Researcher: The target is an ArnR1-like winged helix-turn-helix domain-containing protein from Nitrososphaera: MKNRSRMDIASAMLEIAQGGAIKTRIMYSAFISFPQLKEYLEILVDRGMLEYAPKEGVYRTTESGRRFLKTYKEVGQTLYPKESKITKITATTTTTTAAGLH

The starting design is an antibody Fv: VH: EVQLVESGGGLVQPGGSLRLSCAASGFTSFNIKKNWVRQAPGKGLEWVGEIGPLFLDYTTHYAESVKGRFTISRDDSKNSLYLQMNSLKTEDTAVYYCARRGRPAGYGSNYYSGLDPWGQGTTVTVSS VL: DIVMTQTPLSLSVTPGQPASISCKSSQSLLYFFGFNKLNWVLQKPGQSPQRLIYEASNRASGVPDRFSGSGSGTDFTLKISRVEAEDVGVYYCMQYRNGLTFGQGTKLEIK

Backbone model:
């Protein structure tokens, strides 16, 4: 069993929703429970990273959400560079990169 | 211009009923939570309740002092919020404000937290 | 329910002097991503409430820079570096981490 940070979960959801996604696709593809889904959808919409399109019934990642994804990927690459092919990088674990980030 | 306007206040006897409305303009409201807050004469602010947007299944939450007597609803097609008040008590006498929480859809990178804006209020007087 | 306790409840300040208002919550207001779910709200005489500070430390649009918010978790402070006549009113802290709860309010007056 793998512990994911809240930023890892949020990033997964924003990745899934870039082209638009219904609620259940986000839930299953991000491997979260329904209570987690509801909580994270509220936070991401409130922060302007995700928007709900009621006519289509989908959630779509905003420009702000895409900027977050780019920034989060860059932090991960800084902490866990891909160049170390000999060292198994625990950087694929989601537990270490979010400290102090708001 | 972003506006919230409450209406429907008045004088009512204890045990009576009253329905308040809040009309919103200048923003789309389908991604925001909407709140009722009241202020008794000479007293501080007291939260009454909140209704979530469609994507949160219009879930409502109420202060304990009003549970079972008050019902919050919304109509997004009219950009409107409602408070149905039943079994009114003298302690329900207050100015009732509506206020939005969350981001309006389609607005830029700025985000909101907490209650902004607030309406001008409508007065409810419960007196025998 | 999260209880919000403000001190002082009344404050009388000479124009140009600083003012400081404390707000304590019964539970931590830190939420996802380290955001404090705490606002400061001002109600000027005869007016509707207005947001001053959101997420403990961010000034709302149009709020003068003499207002500042600080603190985290359970202890929060609103400071006015130089009080002006237009600052009179009642200041509330408000939590929105779980439901909404206001402090009792702090009435600011000019002496």

How does it sit?

Modeller: All structures and binding effects here are model predictions, with no assay behind them. Numbering is sequential along each chain. The Fv straddles the target helix spanning Tyr40 to Arg47. CDR-H2 covers target Leu41, Val45, Tyr52 and Tyr59, CDR-L1 lies across Arg6, Met7 and Ile43, and CDR-H3 meets the helix's end. Salt bridges link VH Lys33, VH Asp57 and VL Glu55 to target Glu42, Lys23 and Arg47, respectively.

Researcher: VL G34R replaces a CDR-L1 glycine with no stable target contact. How does its predicted binding stack up against the starting design, our incumbent?

Modeller: Behind it. The arginine only grazes target Leu101 and His102, and VL Phe32 loses target Glu39. The loop may need glycine's flexibility.

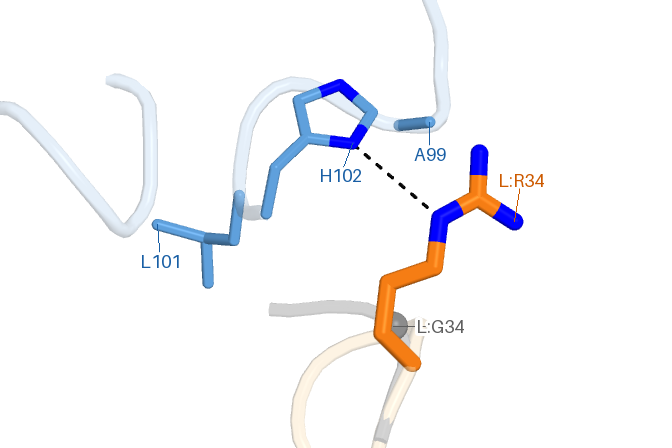
VL G34R near target Leu101 and His102, with the old side chain gray, the new one orange and target residues blue. Only one of the repeated predictions is pictured each time, with dashes for its possible hydrogen bonds; the text goes by what most predictions agree on, which may be fewer bonds.

Researcher: VL E55Y replaces the CDR-L2 glutamate paired with target Arg47. Would you expect a stronger or weaker binder?

Modeller: Weaker. Tyrosine rests against Arg47, but that probably cannot repay the lost charge pairing, even with VH Leu56 now reaching target Lys38.

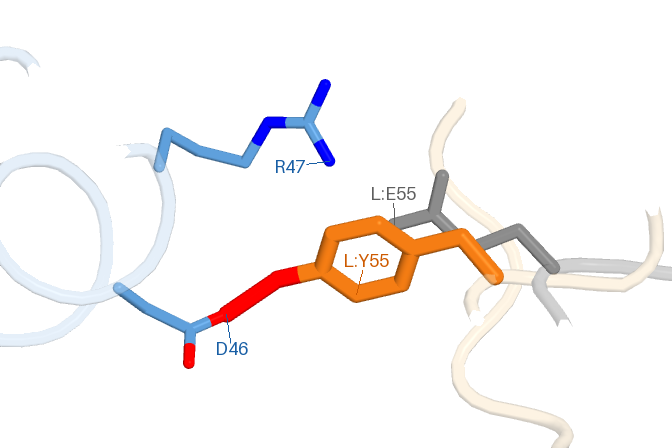
VL E55Y with target Asp46 and Arg47.

Researcher: In CDR-L1, VL Phe35 leans on target Arg47. Does F35Y give better predicted affinity than the incumbent has?

Modeller: No, about equal. Tyrosine keeps a similar ring against Arg47. VL Phe33 trades target Arg6 for Arg47 and Met49, and VL Phe32 loses Glu39, changes that may cancel out.

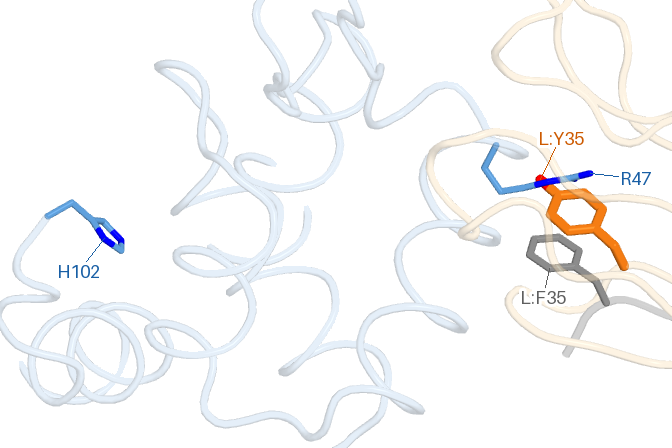
VL F35Y with target Arg47 and His102.

Researcher: In CDR-H3, VH Arg103 touches target Asp46 and Gly48. Is modelled binding preserved, improved or reduced following R103H?

Modeller: Preserved, though histidine makes no lasting contact. The Fv shifts, losing the salt bridge to target Lys23, while VH Asn31 gains a hydrogen bond to the backbone of target Tyr52. The arginine's contacts seem replaceable, but a tie leaves the incumbent in place.

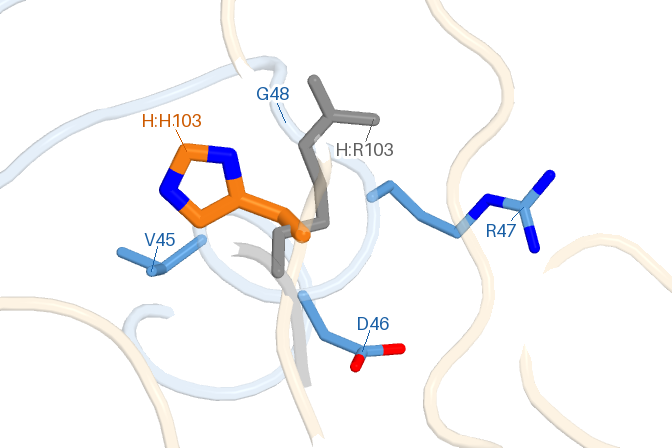
VH R103H with target Val45 through Gly48.

Researcher: VH L56P replaces a CDR-H2 leucine lying against target Glu42. Where does its predicted binding stand against the incumbent's?

Modeller: Far behind. No reliable bound arrangement emerges, so there are no contacts to interpret. Proline restricts the backbone and might distort this loop.

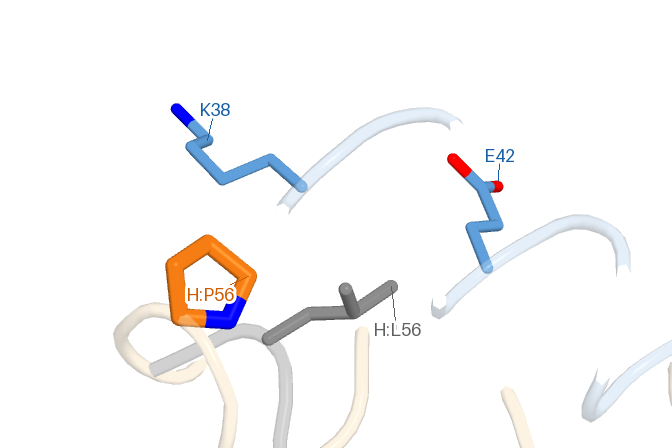
VH L56P with target Lys38 and Glu42.

Researcher: VH Asn110 in CDR-H3 has no consistent target contact. With N110W, would you predict a stronger or weaker binder?

Modeller: Stronger, and it becomes the incumbent. Tryptophan only brushes target Asp46 and Gly48, but the Fv repositions. VH Tyr112 now meets Asp46, with a hydrogen bond between their backbones, and VH Asn31 bonds to target Tyr52's backbone. The benefit may therefore be indirect, through how the loops sit.

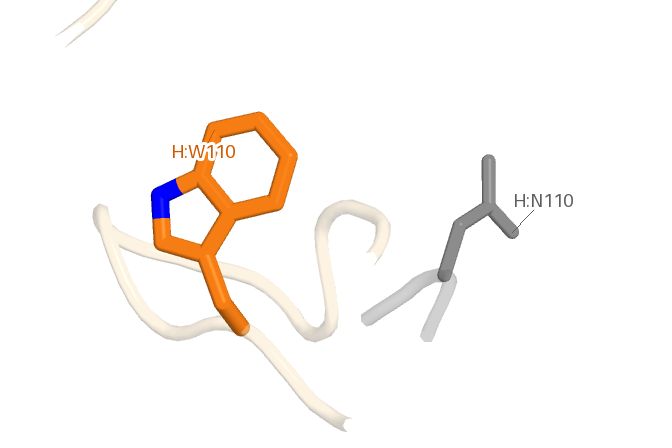
VH N110W, with the old binder overlaid on the new pose and no target residue near enough to draw.

Researcher: With that carried forward, VL F35W enlarges the ring against target Arg47. Does this swap give better computed affinity?

Modeller: No, poorer. Tryptophan reaches target Ile43 as well as Arg47, but the pose moves. VH Tyr112 loses its backbone bond, and VL Phe33 leaves target Arg47 and Met49. The extra bulk probably displaces more useful interactions.

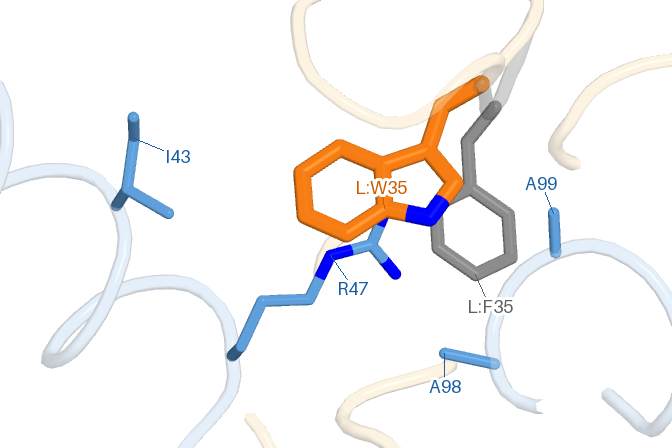
VL F35W with target Ile43 and Arg47, the old binder overlaid on the new pose.

Researcher: VL Phe32 in CDR-L1 now contacts target Arg6, Met7, Tyr40 and Ile43. Is predicted binding preserved, improved or reduced after F32K?

Modeller: Reduced. Lysine forms a salt bridge with target Glu39, but sits near the positive Arg6 and gives up Met7 and Tyr40. As the pose shifts, VL Phe33 also loses target Arg47, Met49 and Phe68. Repulsion and lost packing likely outweigh the new bridge.

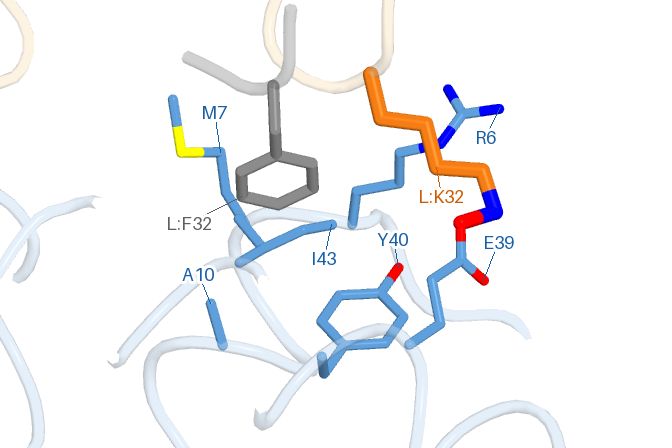
VL F32K with target Arg6, Met7, Glu39, Tyr40 and Ile43.

Researcher: VH Phe55 in CDR-H2 nestles among target Leu41, Glu42, Val45, Tyr52 and Tyr59. How does F55D stack up against the incumbent on modelled binding?

Modeller: Far behind it, with no dependable placement on the target. A negative charge is plausibly costly in a mostly hydrophobic patch, especially beside Glu42.

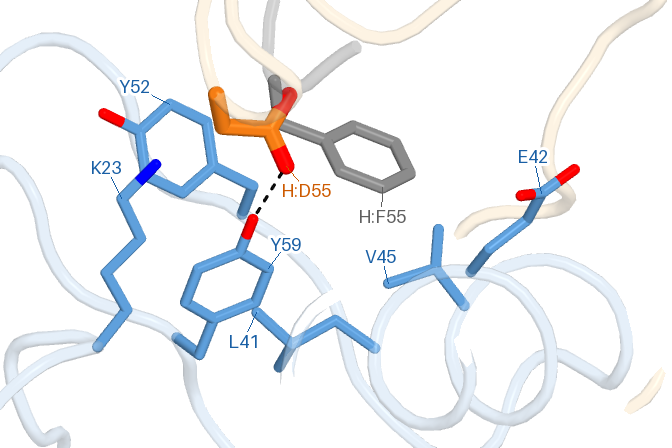
VH F55D with target Leu41, Glu42, Val45, Tyr52 and Tyr59.

Researcher: VH S109Y replaces a CDR-H3 serine that just skims target Gly48. Would you expect the result to bind more strongly or more weakly?

Modeller: More weakly. Tyrosine finds no steady partner, and the Fv shifts. VH Asn31 loses its bond to target Tyr52, although VH Phe55's backbone gains one to Lys23. A large ring may not suit this loop position, but the contacts leave the cause unclear.

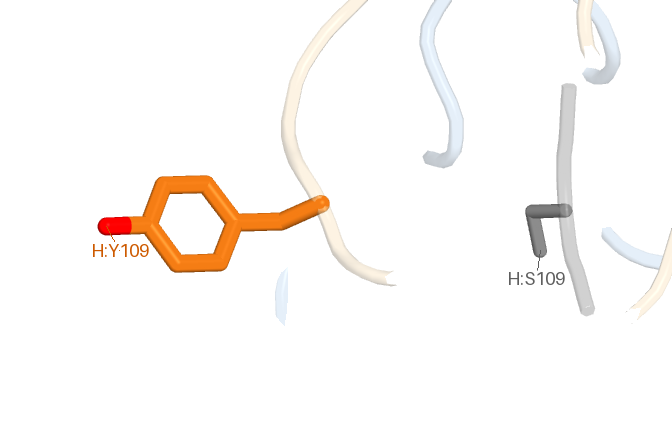
VH S109Y, with the old binder superimposed on the new pose and no target residue within drawing range.

Researcher: VH F55A removes the ring touching target Leu41, Glu42, Val45, Tyr52 and Tyr59. Does it give better predicted affinity than the incumbent has?

Modeller: Yes, better, and it joins N110W in the incumbent. Alanine touches Val45, its backbone hydrogen-bonds to Tyr59, and VH Leu56 now reaches Leu41 and Val45. A small side chain apparently lets the neighboring leucine cover the patch. This suggests that aspartate's problem is its charge rather than the missing ring.

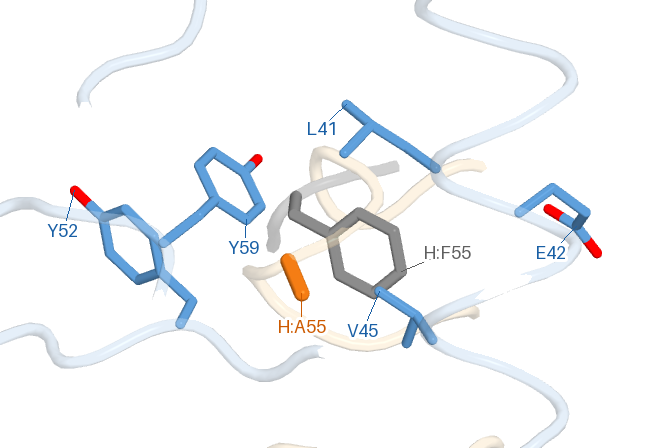
VH F55A with target Leu41, Glu42, Val45, Tyr52 and Tyr59.

Researcher: This step applies VL F35Y to the new incumbent, where Phe35 still lies against target Arg47. Is computed binding preserved, improved or reduced?

Modeller: Preserved. Tyrosine keeps the contact and adds a hydrogen bond to Arg47, while VL Phe33 gains target Leu44. The bond may merely replace one with water. Phenylalanine stays.

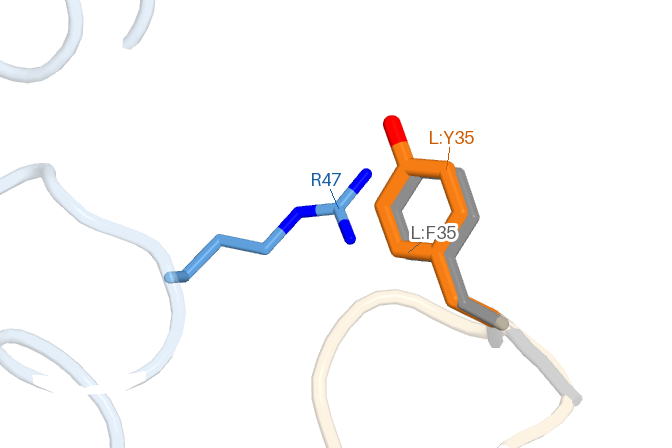
VL F35Y with target Arg47.

Researcher: VH Gly52 in CDR-H2 makes no regular target contact. How does G52L compare with the incumbent on predicted binding?

Modeller: Roughly level. Leucine scarcely reaches target Glu42, and VL Lys37 loses a salt bridge to target Asp46. There seems to be room for leucine but little to gain, so glycine stays.

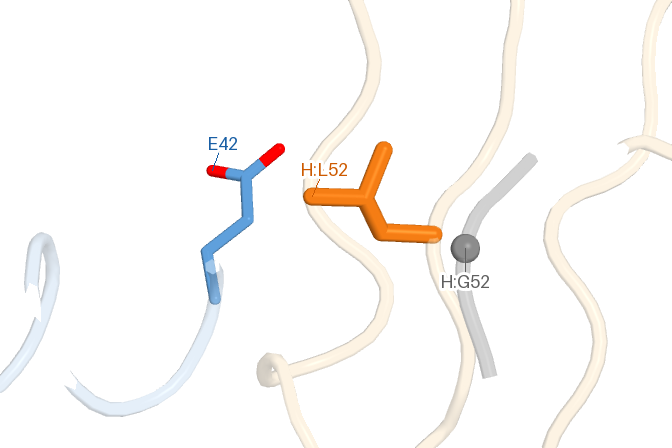
VH G52L with target Glu42.

Researcher: VH Tyr112 in CDR-H3 rests against target Asp46, their backbones hydrogen-bonded. With Y112L, would you predict a stronger or weaker binder?

Modeller: Stronger, so the swap is kept. Leucine retains both interactions and adds target Val45. Its branched side chain probably fits this part of the helix better than a flat ring does.

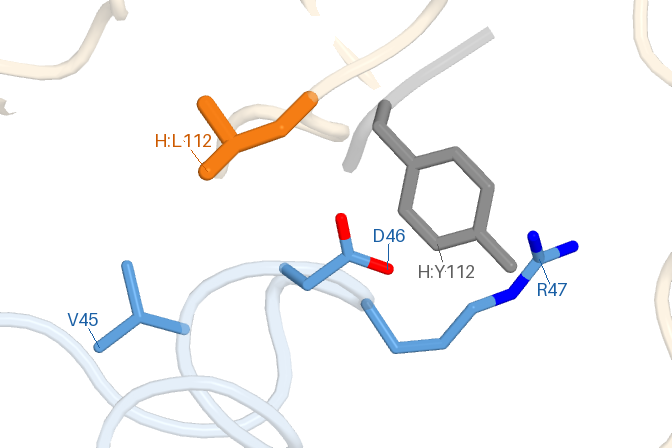
VH Y112L with target Val45, Asp46 and Arg47.

Researcher: VL Phe33 in CDR-L1 touches target Met7, Ile43, Arg47, Met49 and Phe68. Does F33L give better modelled affinity than the incumbent has?

Modeller: No, poorer. Leucine keeps only Met7 and Phe68. VH Leu112, VL Tyr31 and VL Phe32 also lose target Val45, Asp46 and Tyr40, respectively. The broad ring likely spans this surface and steadies the surrounding contacts.

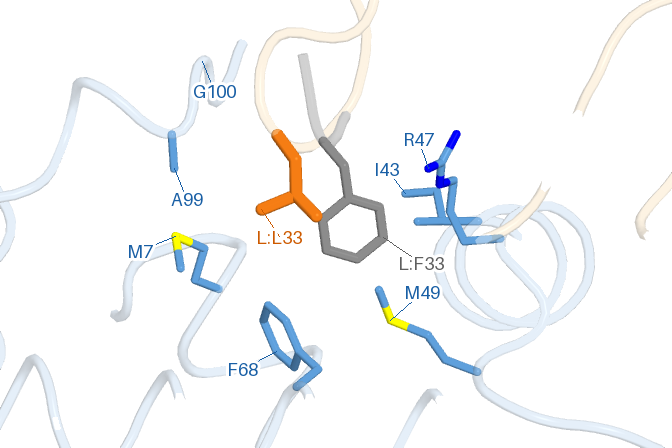
VL F33L with target Met7, Ile43, Arg47, Met49 and Phe68.

Researcher: Which design comes out best overall?

Modeller: VH N110W/F55A/Y112L with VL unchanged, predicted to bind far better than the start: VH: EVQLVESGGGLVQPGGSLRLSCAASGFTSFNIKKNWVRQAPGKGLEWVGEIGPLALDYTTHYAESVKGRFTISRDDSKNSLYLQMNSLKTEDTAVYYCARRGRPAGYGSWYLSGLDPWGQGTTVTVSS VL: DIVMTQTPLSLSVTPGQPASISCKSSQSLLYFFGFNKLNWVLQKPGQSPQRLIYEASNRASGVPDRFSGSGSGTDFTLKISRVEAEDVGVYYCMQYRNGLTFGQGTKLEIK

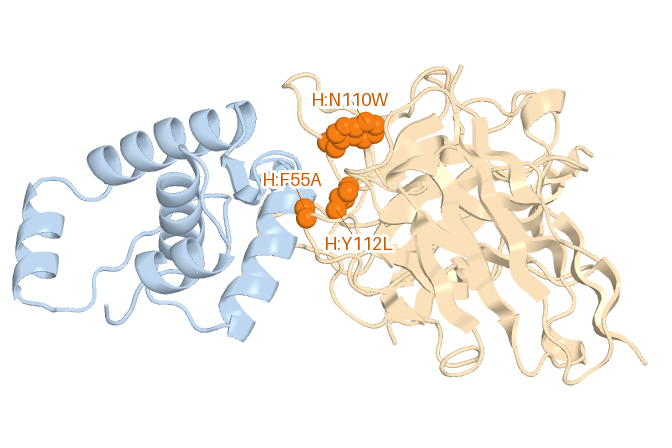
The final complex, with the target pale blue, the binder pale orange and the side chains of VH N110W/F55A/Y112L as orange spheres.

Researcher: What does this target want from a binder?

Modeller: The predictions favor hydrophobic packing on both sides of the target helix. Around target Met7 and Ile43, they favor aromatic rings at VL 32 and 33. Around target Leu41 and Val45, they favor a small alanine at VH 55 beside Leu56, plus leucine at VH 112, with backbone hydrogen bonds to target Tyr59 and Asp46. Tryptophan at VH 110 seems to help by reseating CDR-H3.

Complementary charges complete the modelled interface: VH Lys33 with target Glu42, VH Asp57 with Lys23, VH Arg101 and VL Lys37 with Asp46, and VL Glu55 with Arg47. That arginine accepts phenylalanine or tyrosine at VL 35.

The predictions most disfavor aspartate at VH 55 and proline at VH 56. They also go against extra bulk at VL 34 or VH 109, tryptophan at VL 35, and giving up the VL 55 charge or the rings at VL 32 and 33. Here an added contact seems to help only when the surrounding loops stay well seated.